Nanobody design against a bacterial corrinoid adenosyltransferase

This site on corrinoid adenosyltransferase poses a problem of mixed chemistry. Acidic and basic side chains lie close together on its helices, next to hydrophobic residues and an adjoining loop, so a binder has to accommodate both charges and nonpolar surface within a small area. All structures and outcomes described here came from computation, and none was measured experimentally.

Target sequence: MAKIYTKTGDRGDTRLFDGTKVRKHDDRVEAYGDVDELNSFIGAAASFLKDTELPSMLAEIQKDLFSVGAQLADPGFKNQSGAKFQIRKERIEALENAIDRFETELPALRQFILAGGGNAGALLHVARTVCRRAERRVVSLSEKVEVNPNVIEYLNRLSDFLFVIARVVNHREGKQEILW

Starting nanobody sequence: EVQLQASGGGFVQPGGSLRLSCAASGYTRGISLMGWFRQAPGKEREFVSAIRVYGSGRTYYADSVKGRFTISRDNSKNTVYLQMNSLRAEDTATYYCAPGNDIDWLKSPEGVDYWGQGTQVTVSS

Backbone model:
């Protein structure tokens, strides 16, 4: 079985035969598309920020998402040491540390909040929800093809980060969060 | 898919203490929060407490349990604990644990798609 994965086992081409074509192609395209969309919304949100720290962090995240997208778009990807476009655990830890740091600016959350705020904050909330969709799509894909497990963990942490900084940005701009 | 097992319920007198455990197995990389809910007979499920399972482990509590309940985690065992002190009759309920990625979603019963078996806590003299 392992040898079947070299050249022909990848196909696997759609031309092999059975009528129930694997929707791997569609799932991969959908996962890449969701990550690309996420990346675009992060860029849009960053365009409303004037300071240097948050736009810089978001730019690094956009570079990470480029690597994630390139990996997802590669039908020949193998999860191995030295693989191109890996997301290293240090990038996940950076998100975790940033979440802890930025949360110190926020009051304790006692109730649900409505997603919204100023332009940057609202767009960061959109990016958060797109990030959650991208994570679900990658999980579904990972049931069918090899995906670096750090990708799923990264997207999970990124959605938490986007929630935190949407709140931080609104707080810094004096925008009231609507409690529900 | 993640599988959760809540345990540690029992009978206790008012003022007593009990420690609940929630062990997670299966796919755990997709969760960032573990939460406790409870449901008393004839009432809706309500949020009790949650903890972030990474980083500093930020904790969240319902107002009704603050100062009496403490949530903690042991990541080496993928297990979250709820230490319940100064128990009252109104704490009597079935306690459930659930995973989550967003505290807003975790605090809502609608945000939790899967409820495992709960563990019964009964506070009675």

Residues are numbered sequentially along each chain, without an antibody numbering scheme.

In the starting model, the binder's CDR1 lay near target N156 and D160, and CDR2 faced target E96, D100 and E103. CDR3 reached target R128, R132 and F112. Every substitution below was made in the binder, and each mutant was built on and compared with the current lead, initially the starting design.

1. S32->A with S56->D reduced predicted binding. No reliable pose emerged. In the lead, these serines had hydrogen-bonded to target D160 and D100, respectively. Alanine lacks the hydroxyl, and aspartate would put one negative charge beside another, so either could have contributed.

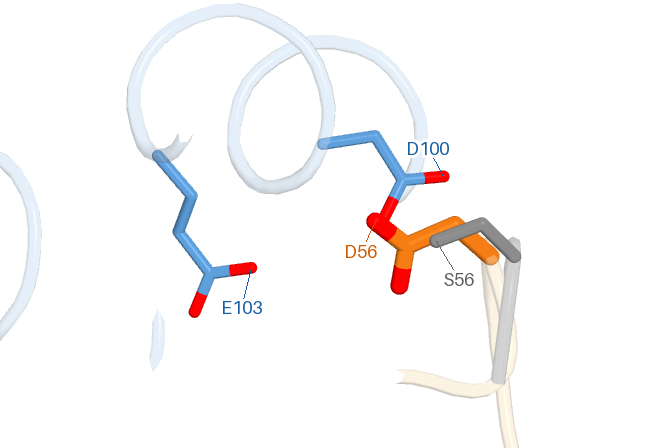
S56->D overlaid on the earlier pose near target D100 and E103, with the old side chain gray, the new one orange and target residues blue. Only one of the repeated predictions is pictured each time, with dashes for its possible hydrogen bonds; some don't hold up in repeat predictions, and the text doesn't count them.

2. G30->D and I31->Y gave a predicted loss. The backbone of G30 had hydrogen-bonded to target N156, while I31 had only grazed target N156 and R157. The mutant could not be placed confidently, so crowding by the larger side chains remained only a possible explanation.

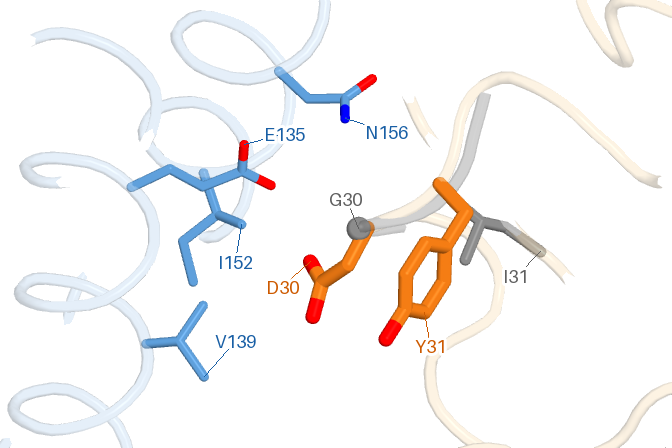
G30->D and I31->Y overlaid on the earlier pose near target E135, V139, I152 and N156.

3. D104->E and K107->F produced a large predicted gain. D104 had merely brushed target F112, whereas the longer glutamate packed against target F112 and F163 and formed a salt bridge with R128. K107 had rested on target F112 alone, but phenylalanine covered the loop from L109 through F112. Added reach and nonpolar contact were both plausible causes. This mutant became the current lead.

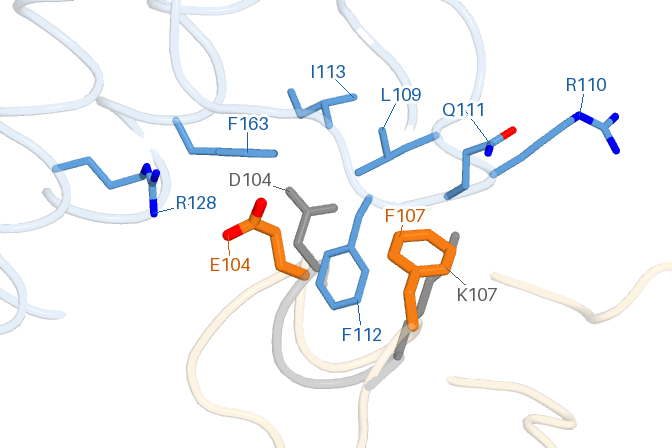
D104->E and K107->F with target loop residues L109 to I113, R128 and F163.

4. With R29->G and N101->R, predicted binding improved. R29 gave up contacts with target P149, N150 and E153, but also left the like charge of target K89. Glycine just grazed target I152, on which binder Y27 no longer packed. Position 101 went from faint contact to a backbone hydrogen bond with target N156. That bond or the relief of repulsion may have outweighed the losses, and both substitutions were carried forward.

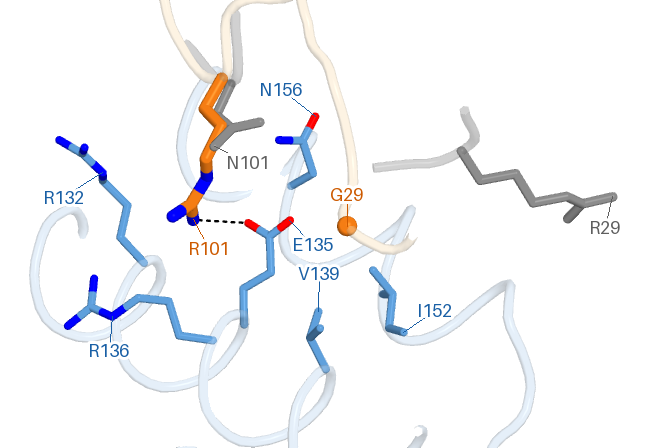
R29->G and N101->R near target R132, E135, I152 and N156, with the old binder overlaid on the new pose.

5. The predicted effect of I31->F and S32->T was strongly negative. Threonine kept the hydrogen bond to target D160 and added packing, while phenylalanine, like isoleucine, hardly met the target. Binder R58 and Y60 even gained hydrogen bonds to target E103. These contacts did not explain the loss.

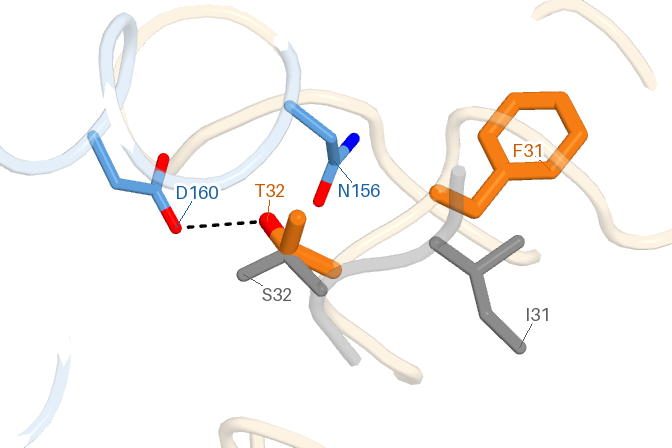
I31->F and S32->T beside target N156 and D160.

6. Y54->Q, R58->N and I103->F greatly reduced predicted binding and left no dependable pose. Y54 had packed on target E96, I99 and R157 and hydrogen-bonded to D160. R58 had formed a salt bridge with target E103, and binder I103 had packed on target L109 and F163. Losing a ring, removing a charge and enlarging a packed side chain could each have mattered.

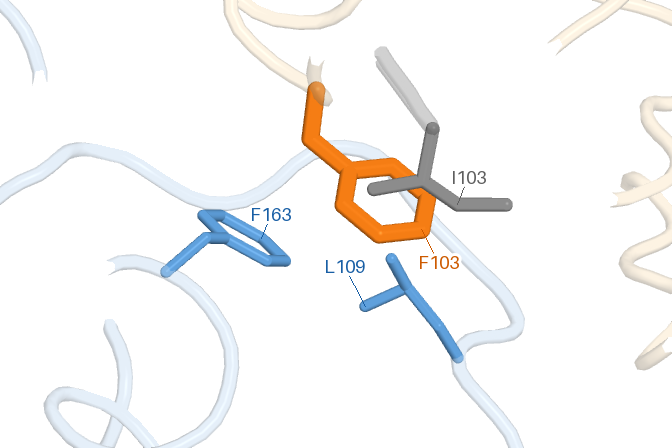
I103->F beside target L109 and F163.

7. G30->L with I31->L brought a predicted loss. L30 packed on target I152 and made a backbone hydrogen bond to N156, while L31 stayed peripheral. Elsewhere, binder G29 and E104 gained hydrogen bonds, but E104 lost its salt bridge to target R128. The new CDR1 contacts may have come at the expense of CDR3.

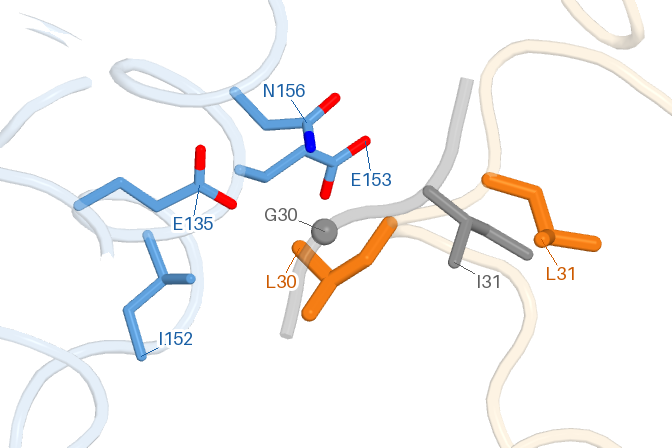
G30->L and I31->L near target E135, I152, E153 and N156.

8. G30->L, G55->A and I103->T caused a large predicted loss. L30 again packed on target I152, and A55 added packing on target E96. However, T103 only brushed target L109 and F163, against which isoleucine had packed. A smaller, more polar residue probably suited that hydrophobic patch poorly, although its effect was not isolated.

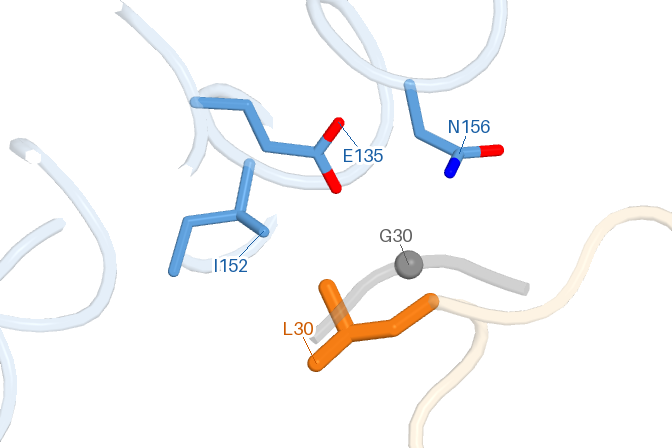
G30->L near target E135, I152 and N156.

9. For V53->I, E104->A and S108->L, the predicted effect was strongly positive. Position 53 made no lasting target contact in either form. A104 gave up the salt bridge but packed on target R128 and F163, and L108 extended serine's contact with target F112 to W180. Binder W105 gained packing on target F112 as F107 lost it. Binder I103 traded target L109 for packing and a backbone hydrogen bond with D160. CDR3 appeared to have settled into a better nonpolar fit, and all three substitutions entered the current lead.

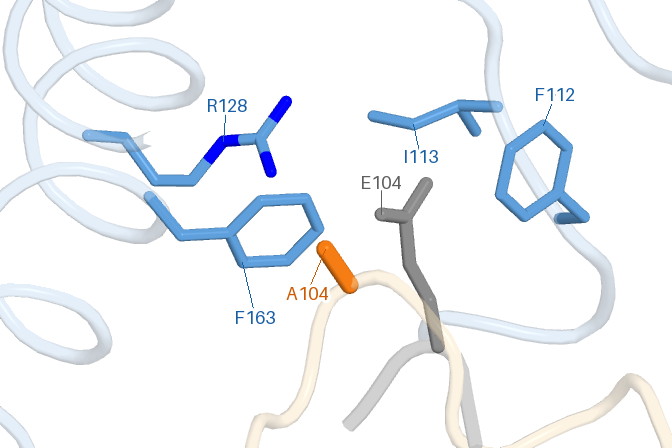
E104->A among target F112, I113, R128 and F163.

10. After I31->A and I103->L, predicted binding fell sharply. L103 preserved isoleucine's contacts with target D160 and F163. A31 lost the backbone hydrogen bond that I31 made to target R157 in the current lead, and neighboring G30 lost its bond to target E135. This suggested that the isoleucine side chain helped position the CDR1 backbone.

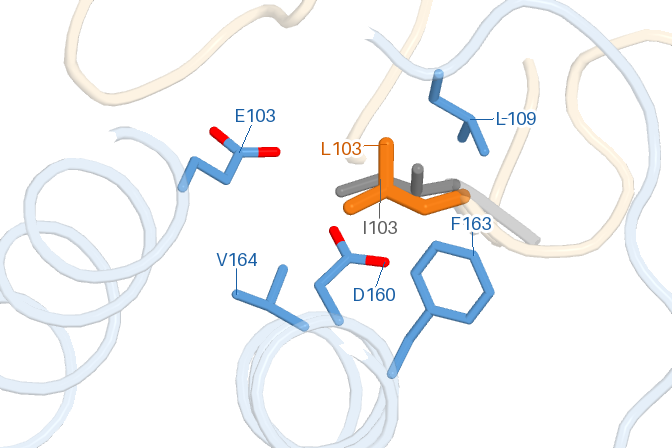
I103->L among target E103, L109, D160, F163 and V164.

11. S32->L, R52->G and I103->H gave a large predicted loss, with no trustworthy pose. The substitutions removed the hydroxyl bonded to target D160 and the arginine bridging target D100 and E103. They also put a polar ring where isoleucine had packed on target F163. Any of these could have been responsible.

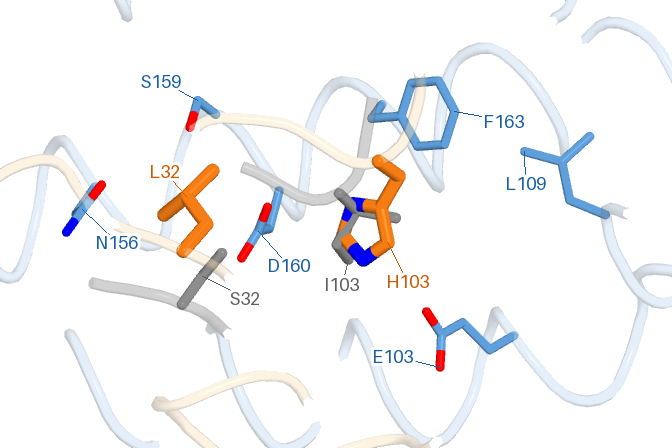
S32->L and I103->H near target L109, N156, D160 and F163.

12. Predicted binding was much reduced by I31->K, S32->L and F107->I. K31 lost contact with the target, including the backbone bond to R157, and L32 packed on target N156 and D160 without serine's hydrogen bond. I107 touched target Q111 and F112 but no longer covered L109 and R110. Binder R52 switched from target D100 to D160, and the backbones of G30 and R101 lost bonds to target E135 and N156, respectively. The polar network seemed broadly disturbed.

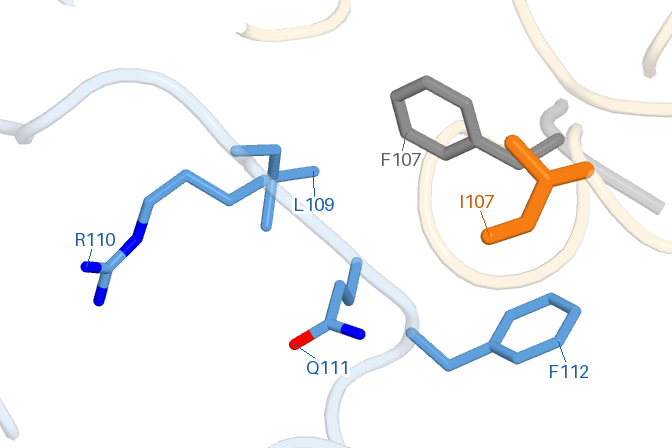
F107->I against target L109, R110, Q111 and F112.

13. D102->E, I103->L and G111->A left predicted binding essentially unchanged, and they were not kept. E102 retained the salt bridge to target R132 and added one to R128. L103 matched isoleucine's contacts, and binder position 111 stayed off the interface. Leucine's apparent tolerance here pointed to I31->A as the likelier cause of the loss in mutant 10.

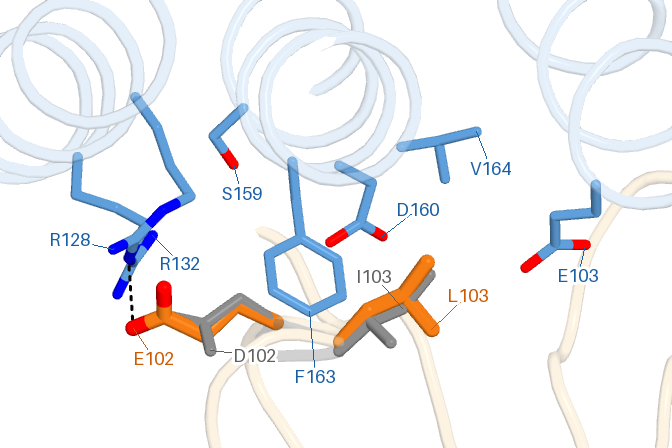
D102->E and I103->L near target R128, R132, D160 and F163.

14. Combining G30->L with R101->Y had a strongly negative predicted effect. L30 packed on target V139 and I152 but lacked glycine's backbone bond to E135. Y101 removed a like charge near target R132, and its backbone bonded to that residue instead of N156. Binder I31 lost its bond to target R157, and L108 lost its packing on target W180. The added bulk may have displaced both loops.

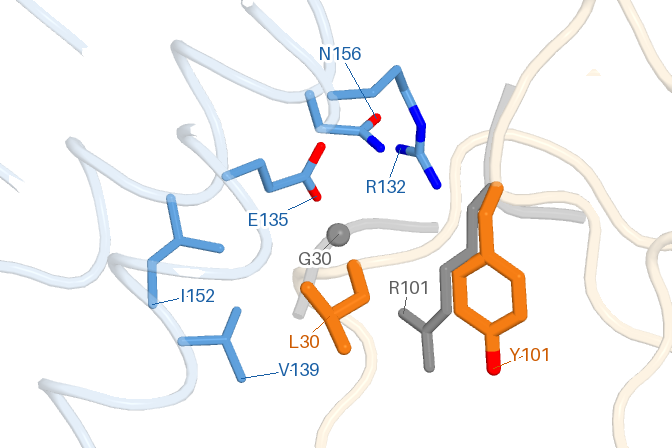
G30->L and R101->Y near target R132, E135, V139, I152 and N156.

15. D102->K and L108->G led to a large predicted loss. Lysine replaced the salt bridge to target R132 with one to E135, while still lying against the positively charged R132. G108 gave up leucine's packing on target F112 and W180, and binder W105 also lost its packing on F112. Both the charge reversal and the missing nonpolar contact were plausible causes.

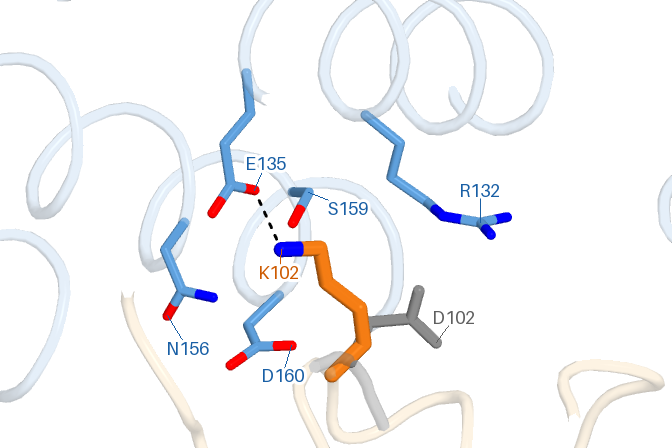
D102->K near target R132, E135, S159 and D160.

16. With S32->A and A104->G, predicted binding dropped steeply. A32 could not hydrogen-bond to target D160, and G104 lacked the methyl group that had packed on target R128 and F163. The backbones of binder I31 and R101 also lost their bonds to the target. A new salt bridge from binder D102 to target R128 apparently did not compensate.

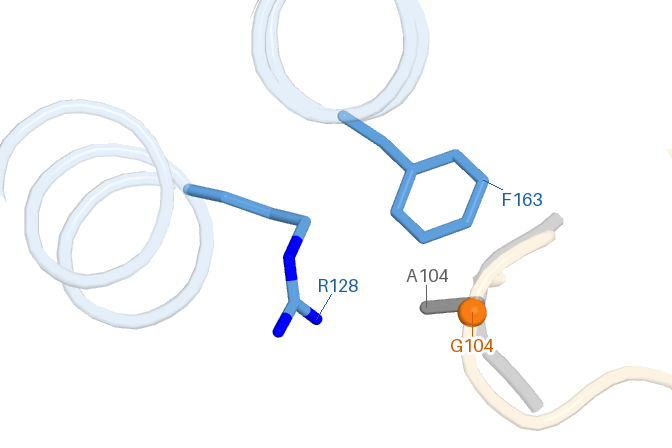
A104->G beside target R128 and F163.

17. R101->G and A104->E resulted in a large predicted loss. G101 shed the like charge and made backbone bonds to both target R132 and N156, while E104 regained its salt bridge to target R128. However, binder W105 and L108 lost their packing on target F112 and W180, respectively, and G30 lost its bond to target N156. The nonpolar fit may have been worth more than the salt bridge, though glycine could also have loosened CDR3.

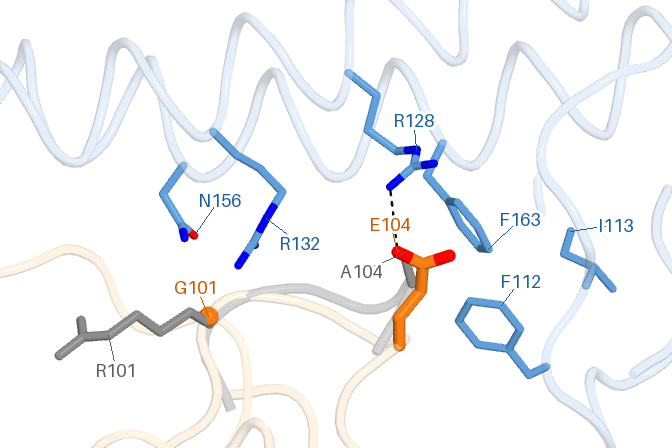
R101->G and A104->E near target F112, R128, R132, N156 and F163.

The best design overall was mutant 9, which had a confidently modelled interface and much better predicted binding than the start. Its net substitutions were R29->G, V53->I, N101->R, D104->A, K107->F and S108->L.

Final nanobody sequence: EVQLQASGGGFVQPGGSLRLSCAASGYTGGISLMGWFRQAPGKEREFVSAIRIYGSGRTYYADSVKGRFTISRDNSKNTVYLQMNSLRAEDTATYYCAPGRDIAWLFLPEGVDYWGQGTQVTVSS

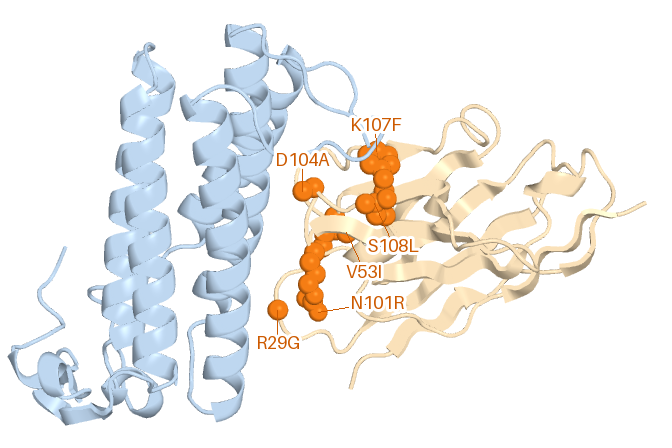
The final complex, with the target pale blue, the binder pale orange and side chains that differ from the start as orange spheres.

The predictions favored a hydrophobic CDR3 bordered by matched polar contacts, although no substitution was tested alone. On the binder, the preferred pattern was isoleucine or leucine at 103 against target F163, with alanine at 104 beside it. F107 lay along target L109 to Q111, W105 on target F112, and L108 on target F112 and W180. An acidic residue at 102 suited target R132.

The target's acidic residues were best met by hydrogen-bond donors and positive charges: binder S32 and Y54 for D160, S56 and R52 for D100, and R52 and R58 for E103. Binder G30, I31 and R101 supplied backbone bonds to target E135, N156 and R157.

The predictions argued against enlarging G30, replacing I31, removing the S32 hydroxyl, placing a polar or aromatic residue at 103, reversing the charge at 102, or trimming 104 or 108 to glycine. An extra salt bridge or packing contact was generally not favored when it came with the loss of existing backbone bonds or CDR3 packing.